Residue replacements in a minibinder against the DnrO protein

The surface covered by this binder belongs to the DnrO protein from Alcaligenaceae, and it is largely helical. Its centre is greasy, formed by a helix near the start of the target chain and by later helices lying beside it. Charged side chains of both signs ring that centre, so a binder has to satisfy apolar and charged neighbours at once. The binder is an 89-residue helical minibinder.

Target sequence: MISTKKLILTMALAFSLGNLAAPAFAAETASHEQHATTINALELNAGQKWTTDAPLQKGMNTIYAAVSKALPAAHEGKLTPTEYDAFSKEIDTQFTYIVENCKLEPQADAQLHILLGQMVGGLETVKGKEPSQDRALGVVKIAEAANAYGEHFDHPGWKKIELPH
Starting binder sequence: SEEEEEAKKEFMEATPQELSIIFKLIKKLYEDMGPEFKKKVEEGKVLPENFSPEGRKKYKEALKKVLEENKDKMSEDFKKDFEETIKEL

Co-folded model of the target and the binder:
């Protein structure tokens, strides 16, 4: 029988961006935090990427487009609060769409939720609720999570997002 | 740790519906508690007992709301465990 508290523990810790921190940008704006690195690593399916379905691919393609558009301006300090809010609303919409519509086999679904958790952690930084962190760092964290998605899930046509330096 | 590895194993064995429901709960905790919940996540102290009495009240309300919105999608065993977690608060 699955324990609600154990699922809460694992899911919440997956929301942390342990070993996926943005190297150059994060180093200039973020503290040295390693507080959630123990169970949030993504895995491959016996060395292979996880299968994906059409709803997942559609949602992630929309997230990719939103991140690719926002990232350069965020890095240059050119996104306005209104633009950050619109970005966060778009990403939230895609999370809901993916979670409600994708139908992956159980192990792939577990890995997807670890990934989505990492993205939600970045999104909370975008929303400006973290007094010690720049909202632009949240966009970088979501871009890092999107790159991890491409490394672990078989998504035709997926391309790595180039992170700013 | 041994406890974290056991929790990961159960996570990998959970159904997609169970994980979706827990995902919604964690998002709601972020929304309702903001920086307080993020700090607890960073500290690895995310269970209800790690929060102040006021924090536990918000946690309980989030659990109740997620249960209310999703109980039709929950197995009887998962629903019972969810309800017991609420009762402990």
């Amino acid at each position: 029988m699955i324990s609600t508290k154990k699922l809460i523990l694992t899911m919440a810790l997956a929301f942390s961006l342990g070993n996926l921190a943005a190297p150059a940008f994060a180093a200039e704006t973020a503290s040295h935090e390693q507080h959630a690195t123990t169970i949030n690593a993504l895995e491959l399916n016996a060395g292979q990427k996880w299968t994906t379905d059409a709803p997942l691919q559609k949602g992630m393609n929309t997230i990719y487009a939103a991140v690719s558009k926002a990232l350069p301006a965020a890095h240059e300090g050119k996104l306005t609060p209104t633009e950050y809010d619109a970005f966060s609303k778009e990403i939230d919409t895609q999370f809901t769409y993916i979670v409600e519509n994708c139908k992956l086999e159980p192990q792939a679904d577990a890995q997807l939720h670890i990934l989505l958790g990492q993205m939600v952690g970045g999104l909370e930084t975008v929303k400006g609720k973290e007094p010690s962190q720049d909202r632009a760092l949240g966009v970088v964290k979501i871009a890092e999570a999107a790159n991890a998605y491409g490394e672990h899930f078989d998504h035709p046509g997926w391309k790595k997002i180039e992170l700013p330096h | 740790s041994e406890e974290e590895e056991e929790a990961k194993k159960e996570f990998m064995e959970a159904t997609p519906q169970e994980l979706s429901i827990i995902f919604k709960l964690i998002k709601k905790l972020y929304e309702d508690m903001g920086p307080e919940f993020k700090k607890k996540v960073e500290e690895g102290k995310v269970l209800p007992e790690n929060f102040s009495p006021e924090g536990r009240k918000k946690y309980k309300e989030a659990l109740k709301k997620v249960l209310e919105e999703n109980k039709d999608k929950m197995s009887e065993d998962f629903k019972k465990d969810f309800e017991e977690t609420i009762k402990e608060l």

On the target, Leu7, Ile8, Met11, Ala12 and Phe15 line the first helix, while Val99, Ala110, His113, Ile114 and Val120 come from the later ones. Lys5, Lys6, Asp109, Glu124 and Glu130 supply much of the charge. The binder meets them mainly with its first two helices. All structures here are computed models, and every effect on binding is a calculated interface score, not a laboratory result.

The first trial made two replacements in the binder's second helix, lysine 24 to leucine and lysine 27 to leucine. Lys24 had only light contact with the target's Val99 and Glu100; Lys27 formed a salt bridge with Asp92 but sat near the like-charged Lys127. Predicted binding was greatly improved, and the pair became the template. Leu24 now rested against Val99 and Leu27 against Val120. Probably the apolar side chains suited these valines better than lysine did, enough to outweigh the lost salt bridge.

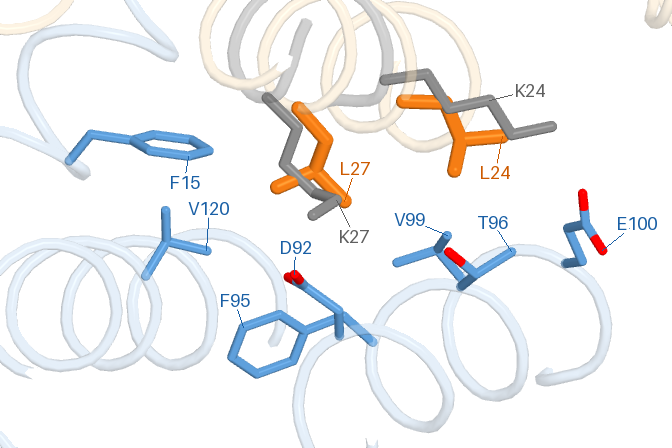
Lysine 24 to leucine and lysine 27 to leucine, with the old side chains gray, the new ones orange and target residues, including Val99 and Val120, blue. Only one of the repeated predictions is pictured each time, with dashes for its possible hydrogen bonds; the discussion ignores those that don't recur across predictions.

The second trial combined leucine 19 to arginine, serine 20 to lysine, isoleucine 22 to valine and proline 35 to glutamate. Leu19 had touched Met11, Ala110 and His113; Ser20 lay on Val99, with hydrogen bonds to Val99 and His113; Ile22 met Leu7, Ile8 and Met11; Pro35 was loosely near Lys129. The new design was superior by the score and became the template. Arg19 kept its predecessor's neighbours and added a salt bridge with Asp109 and a hydrogen bond to the backbone of Pro106. Lys20 stayed on Val99, Val22 kept all its contacts, and Glu35 faced the like-charged Glu130. The new charge pairing at Asp109 is a plausible source of the gain, though the four changes were not separated.

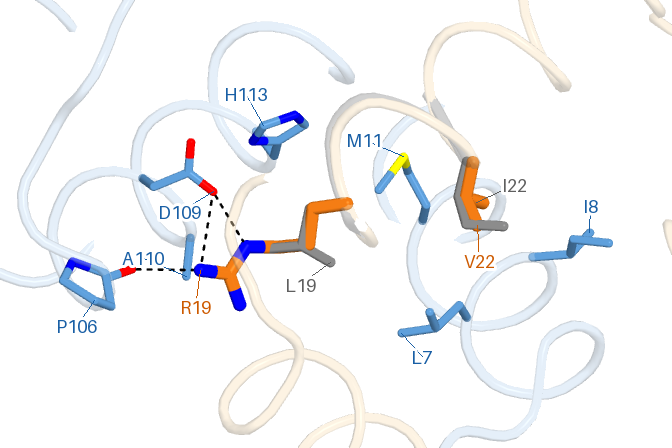
Leucine 19 to arginine and isoleucine 22 to valine, near Met11, Asp109, Ala110 and His113 of the target.

The third trial brought lysine 20 to glutamate, tyrosine 30 to arginine, glutamate 42 to aspartate and glutamate 88 to asparagine. In the template, Lys20 lay on Val99, Tyr30 covered Phe15, Val120 and Glu124, Glu42 came loosely near Ser16, and Glu88 paired with Lys5. Predicted binding was greatly reduced, so the template stood. Glu20 and Arg30 kept their neighbours, Asp42 gained a hydrogen bond to Asn19, and Asn88 reached nothing lasting. The contacts account for little of so large a drop; a charged chain in place of an aromatic one beside Phe15 and Val120 may be part of it.

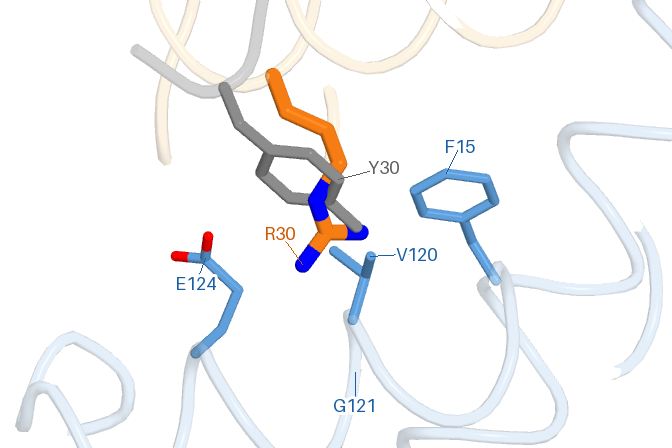
Tyrosine 30 to arginine, near Phe15, Val120 and Glu124 of the target.

The fourth trial paired tyrosine 30 to valine with glutamate 49 to lysine. Tyr30 was in the same three-residue contact as before, and Glu49 formed a salt bridge with Lys5. The variant was inferior by the score, and the template was kept. Val30 still met Phe15 and Glu124 but no longer Val120, while Lys49 had no stable partner. A smaller side chain at 30 and a positive charge facing Lys5 could each have contributed.

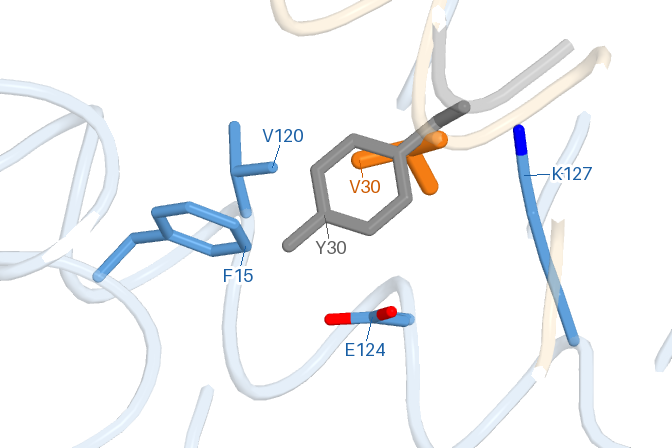
Tyrosine 30 to valine, near Phe15, Val120 and Glu124 of the target.

The fifth trial made four replacements: glutamate 6 to arginine, phenylalanine 11 to tryptophan, lysine 20 to alanine and lysine 38 to aspartate. Glu6 was only weakly placed near Lys6. Phe11 sat among Leu7, Thr10, Met11, Ala110, His113 and Ile114, Lys20 lay on Val99, and Lys38 made hydrogen bonds to Gln133 and the backbone of Glu124. By the score, the result was far inferior, and the template did not change. Trp11 lost Leu7 and Ile114, Arg6 found no partner, Ala20 stayed on Val99, and Asp38 faced Glu130. The unfavourable charges at 6 and 38 offer one likely reason, but the larger ring at 11 cannot be excluded.

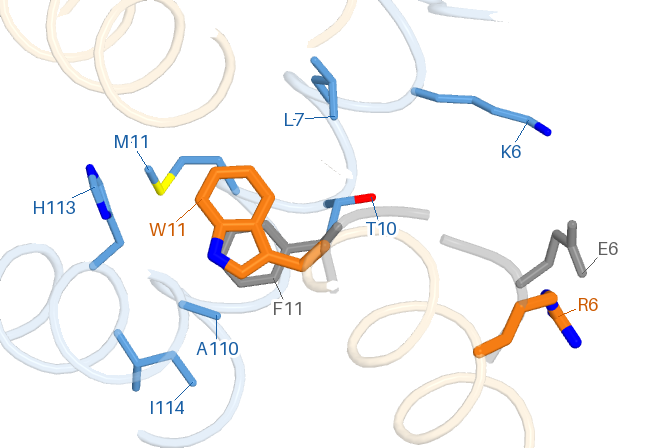
Phenylalanine 11 to tryptophan and glutamate 6 to arginine, near Lys6, Leu7, Met11 and Ile114 of the target.

The sixth trial joined glutamate 5 to aspartate, glutamate 6 to arginine, glutamate 10 to lysine and arginine 19 to glutamine. Glu5 touched nothing and Glu6 little. Glu10 lay against Ile2, Ser3 and Lys6, with a salt bridge to Lys6 and a hydrogen bond to the backbone of Ser3; Arg19 held Asp109 and its neighbours. A large loss of predicted binding followed, leaving the template in place. The model gave no trustworthy placement of this variant, so its new contacts cannot be read. Loss of the charge pairings with Lys6 and Asp109 is a reasonable suspicion.

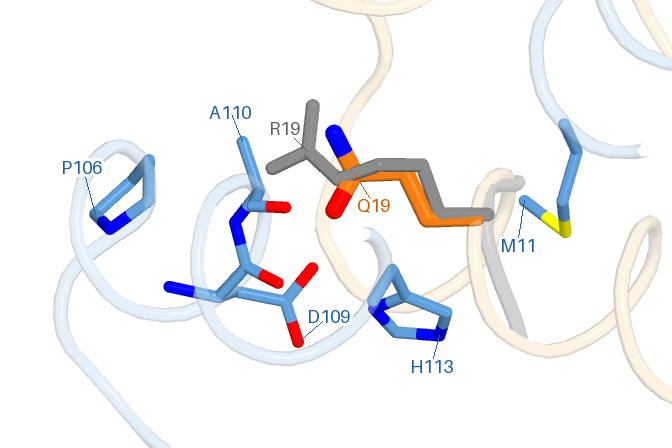
Arginine 19 to glutamine, with the variant laid onto the earlier design's pose, near Met11, Pro106, Asp109 and His113 of the target.

The seventh trial changed methionine 12 to phenylalanine and isoleucine 26 to leucine. Met12 touched Ala110, and Ile26 lay against Met11, Ala12 and Phe15. Predicted binding was improved, and this design became the template. Phe12 reached Ile114 as well as Ala110, and Leu26 kept the same three neighbours, although Glu10 lost its salt bridge with Lys6. The wider apolar contact of Phe12 probably helped; the share due to Leu26 is unknown.

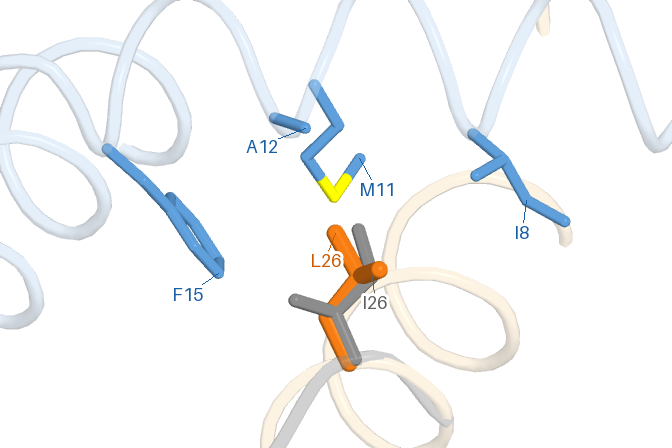
Isoleucine 26 to leucine, near Ile8, Met11, Ala12 and Phe15 of the target.

The eighth trial changed valine 22 to tryptophan and tyrosine 30 to histidine. Val22 met Leu7, Ile8 and Met11; Tyr30 still covered Phe15, Val120 and Glu124. The variant was far inferior by the score, and the template remained. The whole binder shifted. Trp22 touched Leu7, Thr10, Met11 and Phe15, whereas His30 kept only Glu124 and gained a hydrogen bond from its own backbone to Lys129. Tryptophan was perhaps too large for the space valine had filled, but the change at 30 clouds the case.

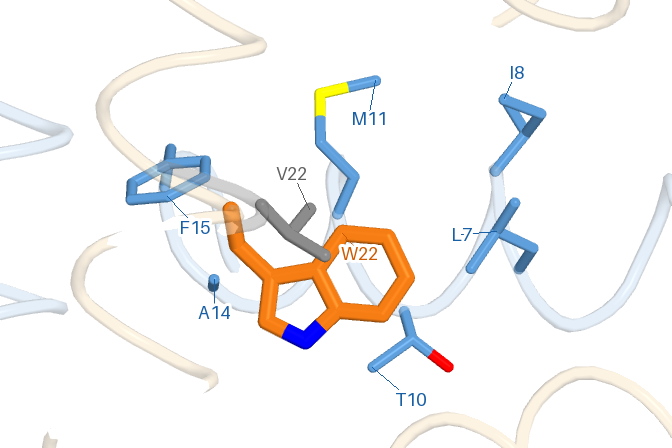
Valine 22 to tryptophan, near Leu7, Ile8, Met11 and Phe15 of the target.

The ninth trial changed glutamate 10 to leucine and glutamate 88 to aspartate. Glu10 lay on Ile2, Ser3 and Lys6 and made a hydrogen bond to the backbone of Ser3, while Glu88 paired with Lys5. Predicted binding was essentially unchanged, and the template was retained. Leu10 kept all three neighbours without the hydrogen bond, and the shorter Asp88 lost Lys5. Apolar contact at 10 may have offset the lost polar ones.

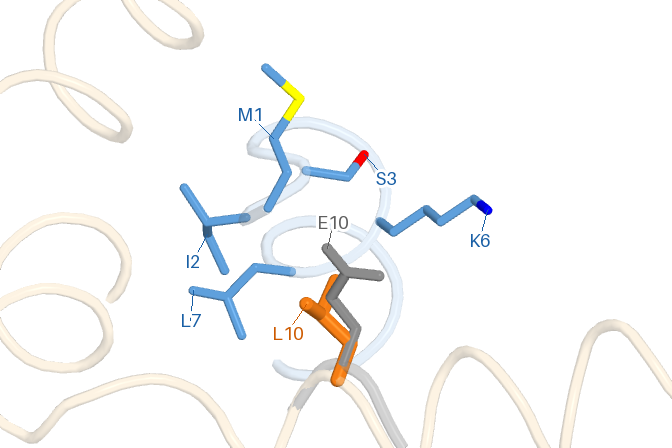
Glutamate 10 to leucine, near Ile2, Ser3 and Lys6 of the target.

The tenth trial combined serine 1 to proline, glutamate 6 to leucine, valine 22 to tryptophan and leucine 26 to valine. Ser1 had no contact, Glu6 now paired with Lys6, Val22 lay on Leu7, Ile8 and Met11, and Leu26 on Met11, Ala12 and Phe15. Predicted binding was much reduced; the template held. The binder shifted again: Trp22 missed Ile8, Val26 kept only Phe15, and residues 1 and 6 touched nothing. Excess bulk at 22 and too little at 26 would fit this picture, without proving it.

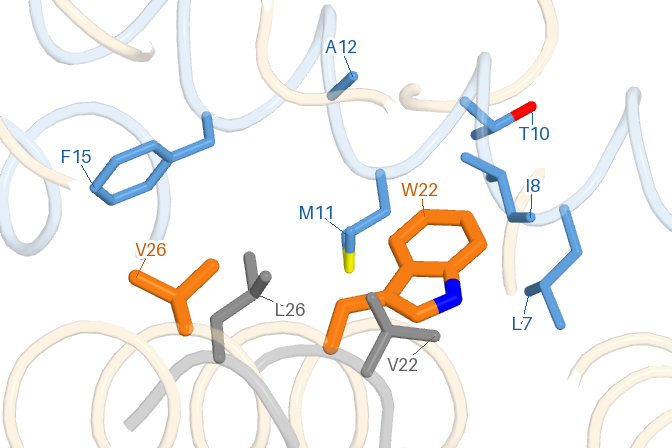
Valine 22 to tryptophan and leucine 26 to valine, near Leu7, Met11, Ala12 and Phe15 of the target.

The eleventh trial changed glutamate 18 to glutamine and valine 46 to alanine. Glu18 lay on Ile2, and Val46 on Ile8, Leu9 and Ala12. The score showed no real change, and the template was not replaced. Gln18 stayed on Ile2, while the smaller Ala46 kept only faint contact with Ile8 and Ala12. New contacts elsewhere, from Phe23 to Phe95 and Val41 to Ala12, may have compensated.

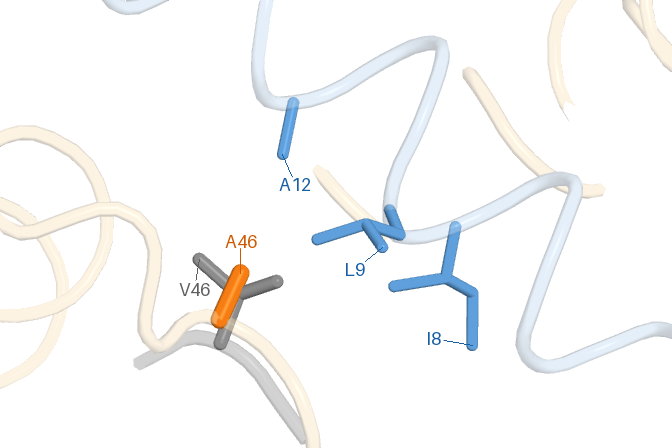
Valine 46 to alanine, near Ile8, Leu9 and Ala12 of the target.

The twelfth trial changed phenylalanine 12 to glutamine and glycine 44 to phenylalanine. Phe12 covered Ala110 and Ile114; Gly44 touched nothing. Predicted binding was reduced, and the template stayed. Gln12 made no lasting contact, while Phe44 met Leu9, Leu13 and His32. Presumably that new apolar contact did not make up for a polar side chain at 12.

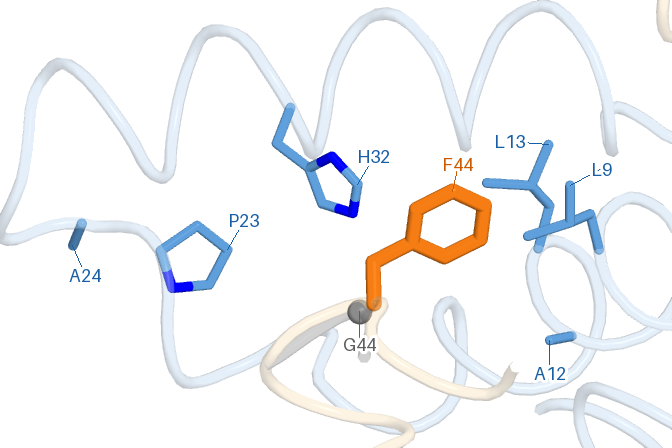
Glycine 44 to phenylalanine, near Leu9, Leu13 and His32 of the target.

The thirteenth trial changed glutamate 18 to asparagine and glutamate 43 to aspartate. Glu18 rested on Ile2, and Glu43 had no contact. By the score the variant was level with the template, which was kept. Asn18 came only loosely near Ile2 and Leu7, and Asp43 remained free. Glu6 also lost its salt bridge with Lys6, so none of these contacts looks decisive.

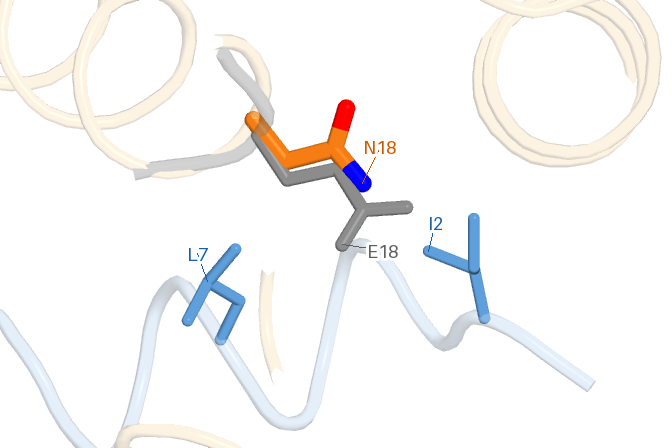
Glutamate 18 to asparagine, near Ile2 and Leu7 of the target.

The fourteenth trial changed glutamate 35 to tryptophan and threonine 85 to aspartate. Glu35 sat near the like-charged Glu130, and Thr85 lay on Lys5. The variant proved inferior by the score, and the template was unchanged. Trp35 covered Glu130 and Pro131, and Asp85 formed a salt bridge with Lys5, but Glu49 lost its own pairing with that lysine and Phe11 left Leu7. The local gains do not explain the poorer score; the losses elsewhere might.

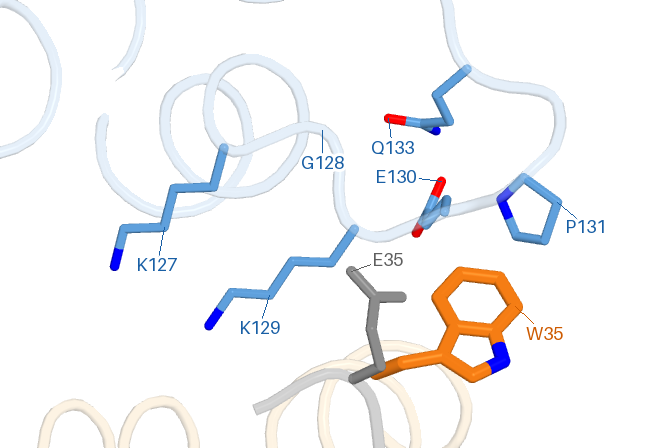
Glutamate 35 to tryptophan, near Lys129, Glu130 and Pro131 of the target.

The fifteenth trial changed glutamate 5 to serine and phenylalanine 12 to serine. Glu5 was free of the target, and Phe12 lay on Ala110 and Ile114. Predicted binding fell sharply, so the template was kept. Neither serine touched the target, and Phe11 lost His113. The missing apolar bulk at 12 is the likeliest cause, since residue 5 had no contact to lose.

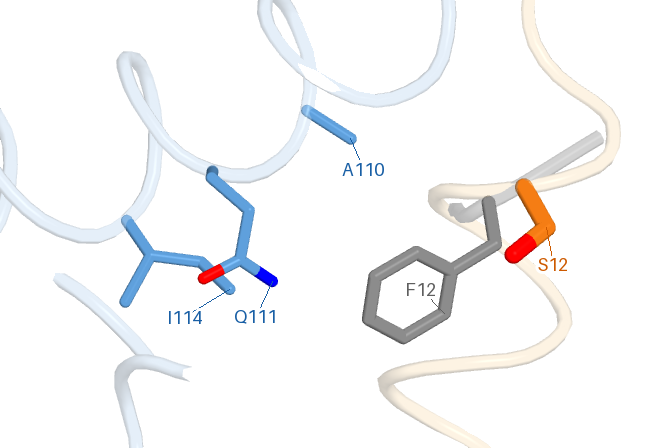
Phenylalanine 12 to serine, near Ala110 and Ile114 of the target.

The sixteenth trial changed arginine 19 to aspartate and leucine 24 to lysine. Arg19 paired with Asp109 and touched Met11, Ala110 and His113; Leu24 lay on Val99. The variant was far inferior by the score, and the template stood. Its modelled placement was too uncertain for contacts to be read. Setting aspartate opposite Asp109 would be expected to repel, though the lysine at 24 may also have cost something.

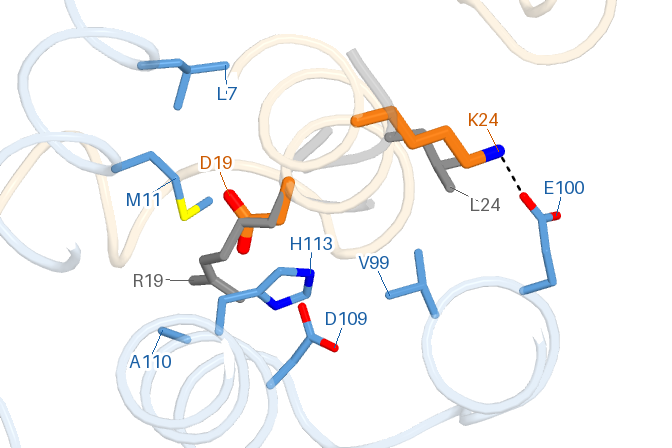
Arginine 19 to aspartate and leucine 24 to lysine, near Val99, Asp109, Ala110 and His113 of the target.

The seventeenth trial changed glutamate 10 to arginine and valine 22 to histidine. Glu10 lay on Ile2, Ser3 and Lys6, and Val22 on Leu7, Ile8 and Met11. Predicted binding was greatly reduced, with the template again retained. The binder settled in a different pose, where Arg10 touched Ile8 and His22 had only slight contact with Leu9, Ala12 and Leu13. A positive charge near Lys6 and a polar ring in an apolar site are both plausible causes.

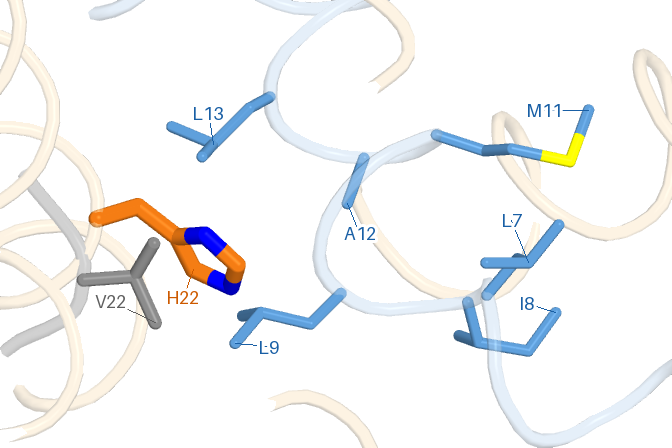
Valine 22 to histidine, near Leu7, Ile8, Met11 and Ala12 of the target.

The eighteenth trial changed glutamate 6 to isoleucine and glutamate 18 to tyrosine. Glu6 paired with Lys6, and Glu18 lay on Ile2. The variant was inferior by the score, and the template was not replaced. Ile6 had no steady partner, and Tyr18 met Met1 and Leu7, while Phe11 lost Leu7 and Thr10. The bulkier Tyr18 may have disturbed Phe11's place, but the pair leaves this open.

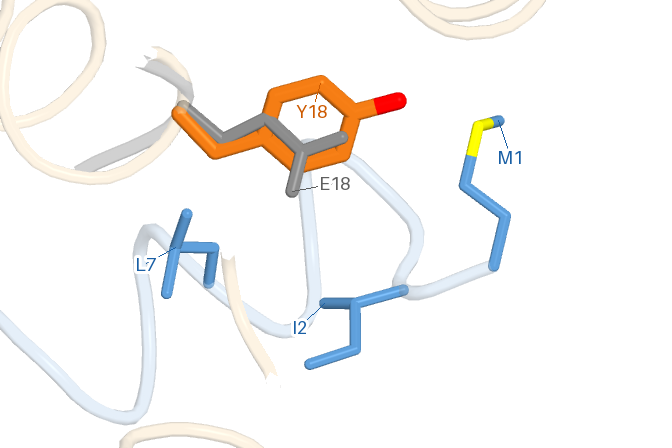
Glutamate 18 to tyrosine, near Met1, Ile2 and Leu7 of the target.

The best design overall was therefore the template set in the seventh trial, predicted to bind far better than the starting design. It carries Phe12, Arg19, Lys20, Val22, Leu24, Leu26, Leu27 and Glu35.

Final binder sequence: SEEEEEAKKEFFEATPQERKIVFLLLLKLYEDMGEEFKKKVEEGKVLPENFSPEGRKKYKEALKKVLEENKDKMSEDFKKDFEETIKEL

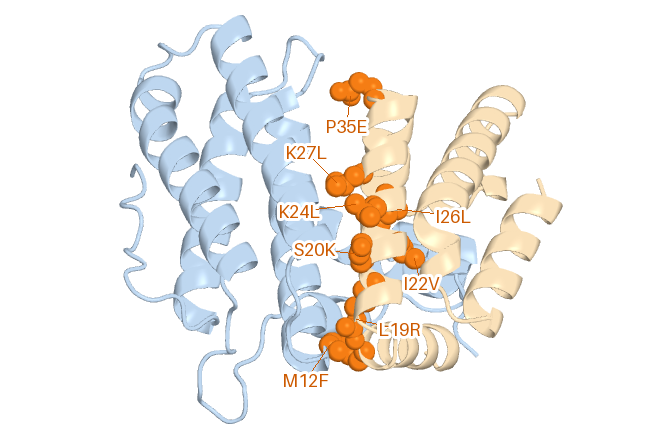
The whole final complex, with the target pale blue, the binder pale orange and the side chains that differ from the start shown as orange spheres.

For this target, the predictions favor a binder whose second helix presents a continuous apolar face. Leucines at 24 and 27 suit Val99 and Val120, leucine at 26 suits Met11, Ala12 and Phe15, and a modest aliphatic residue at 22 suits Leu7, Ile8 and Met11. Tryptophan and histidine at 22 appeared only in much poorer designs, always with other changes. Position 12 calls for a large apolar side chain over Ala110 and Ile114, since both polar substitutes scored worse. Tyrosine is the best choice seen at 30, where arginine, valine and histidine all came with losses.

Charge matters around that face. Arginine at 19 fits Asp109, and the designs that lost it fared much worse. Positive residues at 6 or 10, close to Lys6, are best avoided, though neither was tested alone; leucine at 10 was tolerated. Lysine at 38 is worth keeping near Glu124 and Gln133, with the caution that its one replacement came among four. Positions 18 and 46 look more forgiving: glutamine or asparagine at 18 and alanine at 46 left the score about level, while tyrosine at 18 accompanied a loss. Above all, a new contact is not a gain in itself, because several variants added contacts and still scored worse.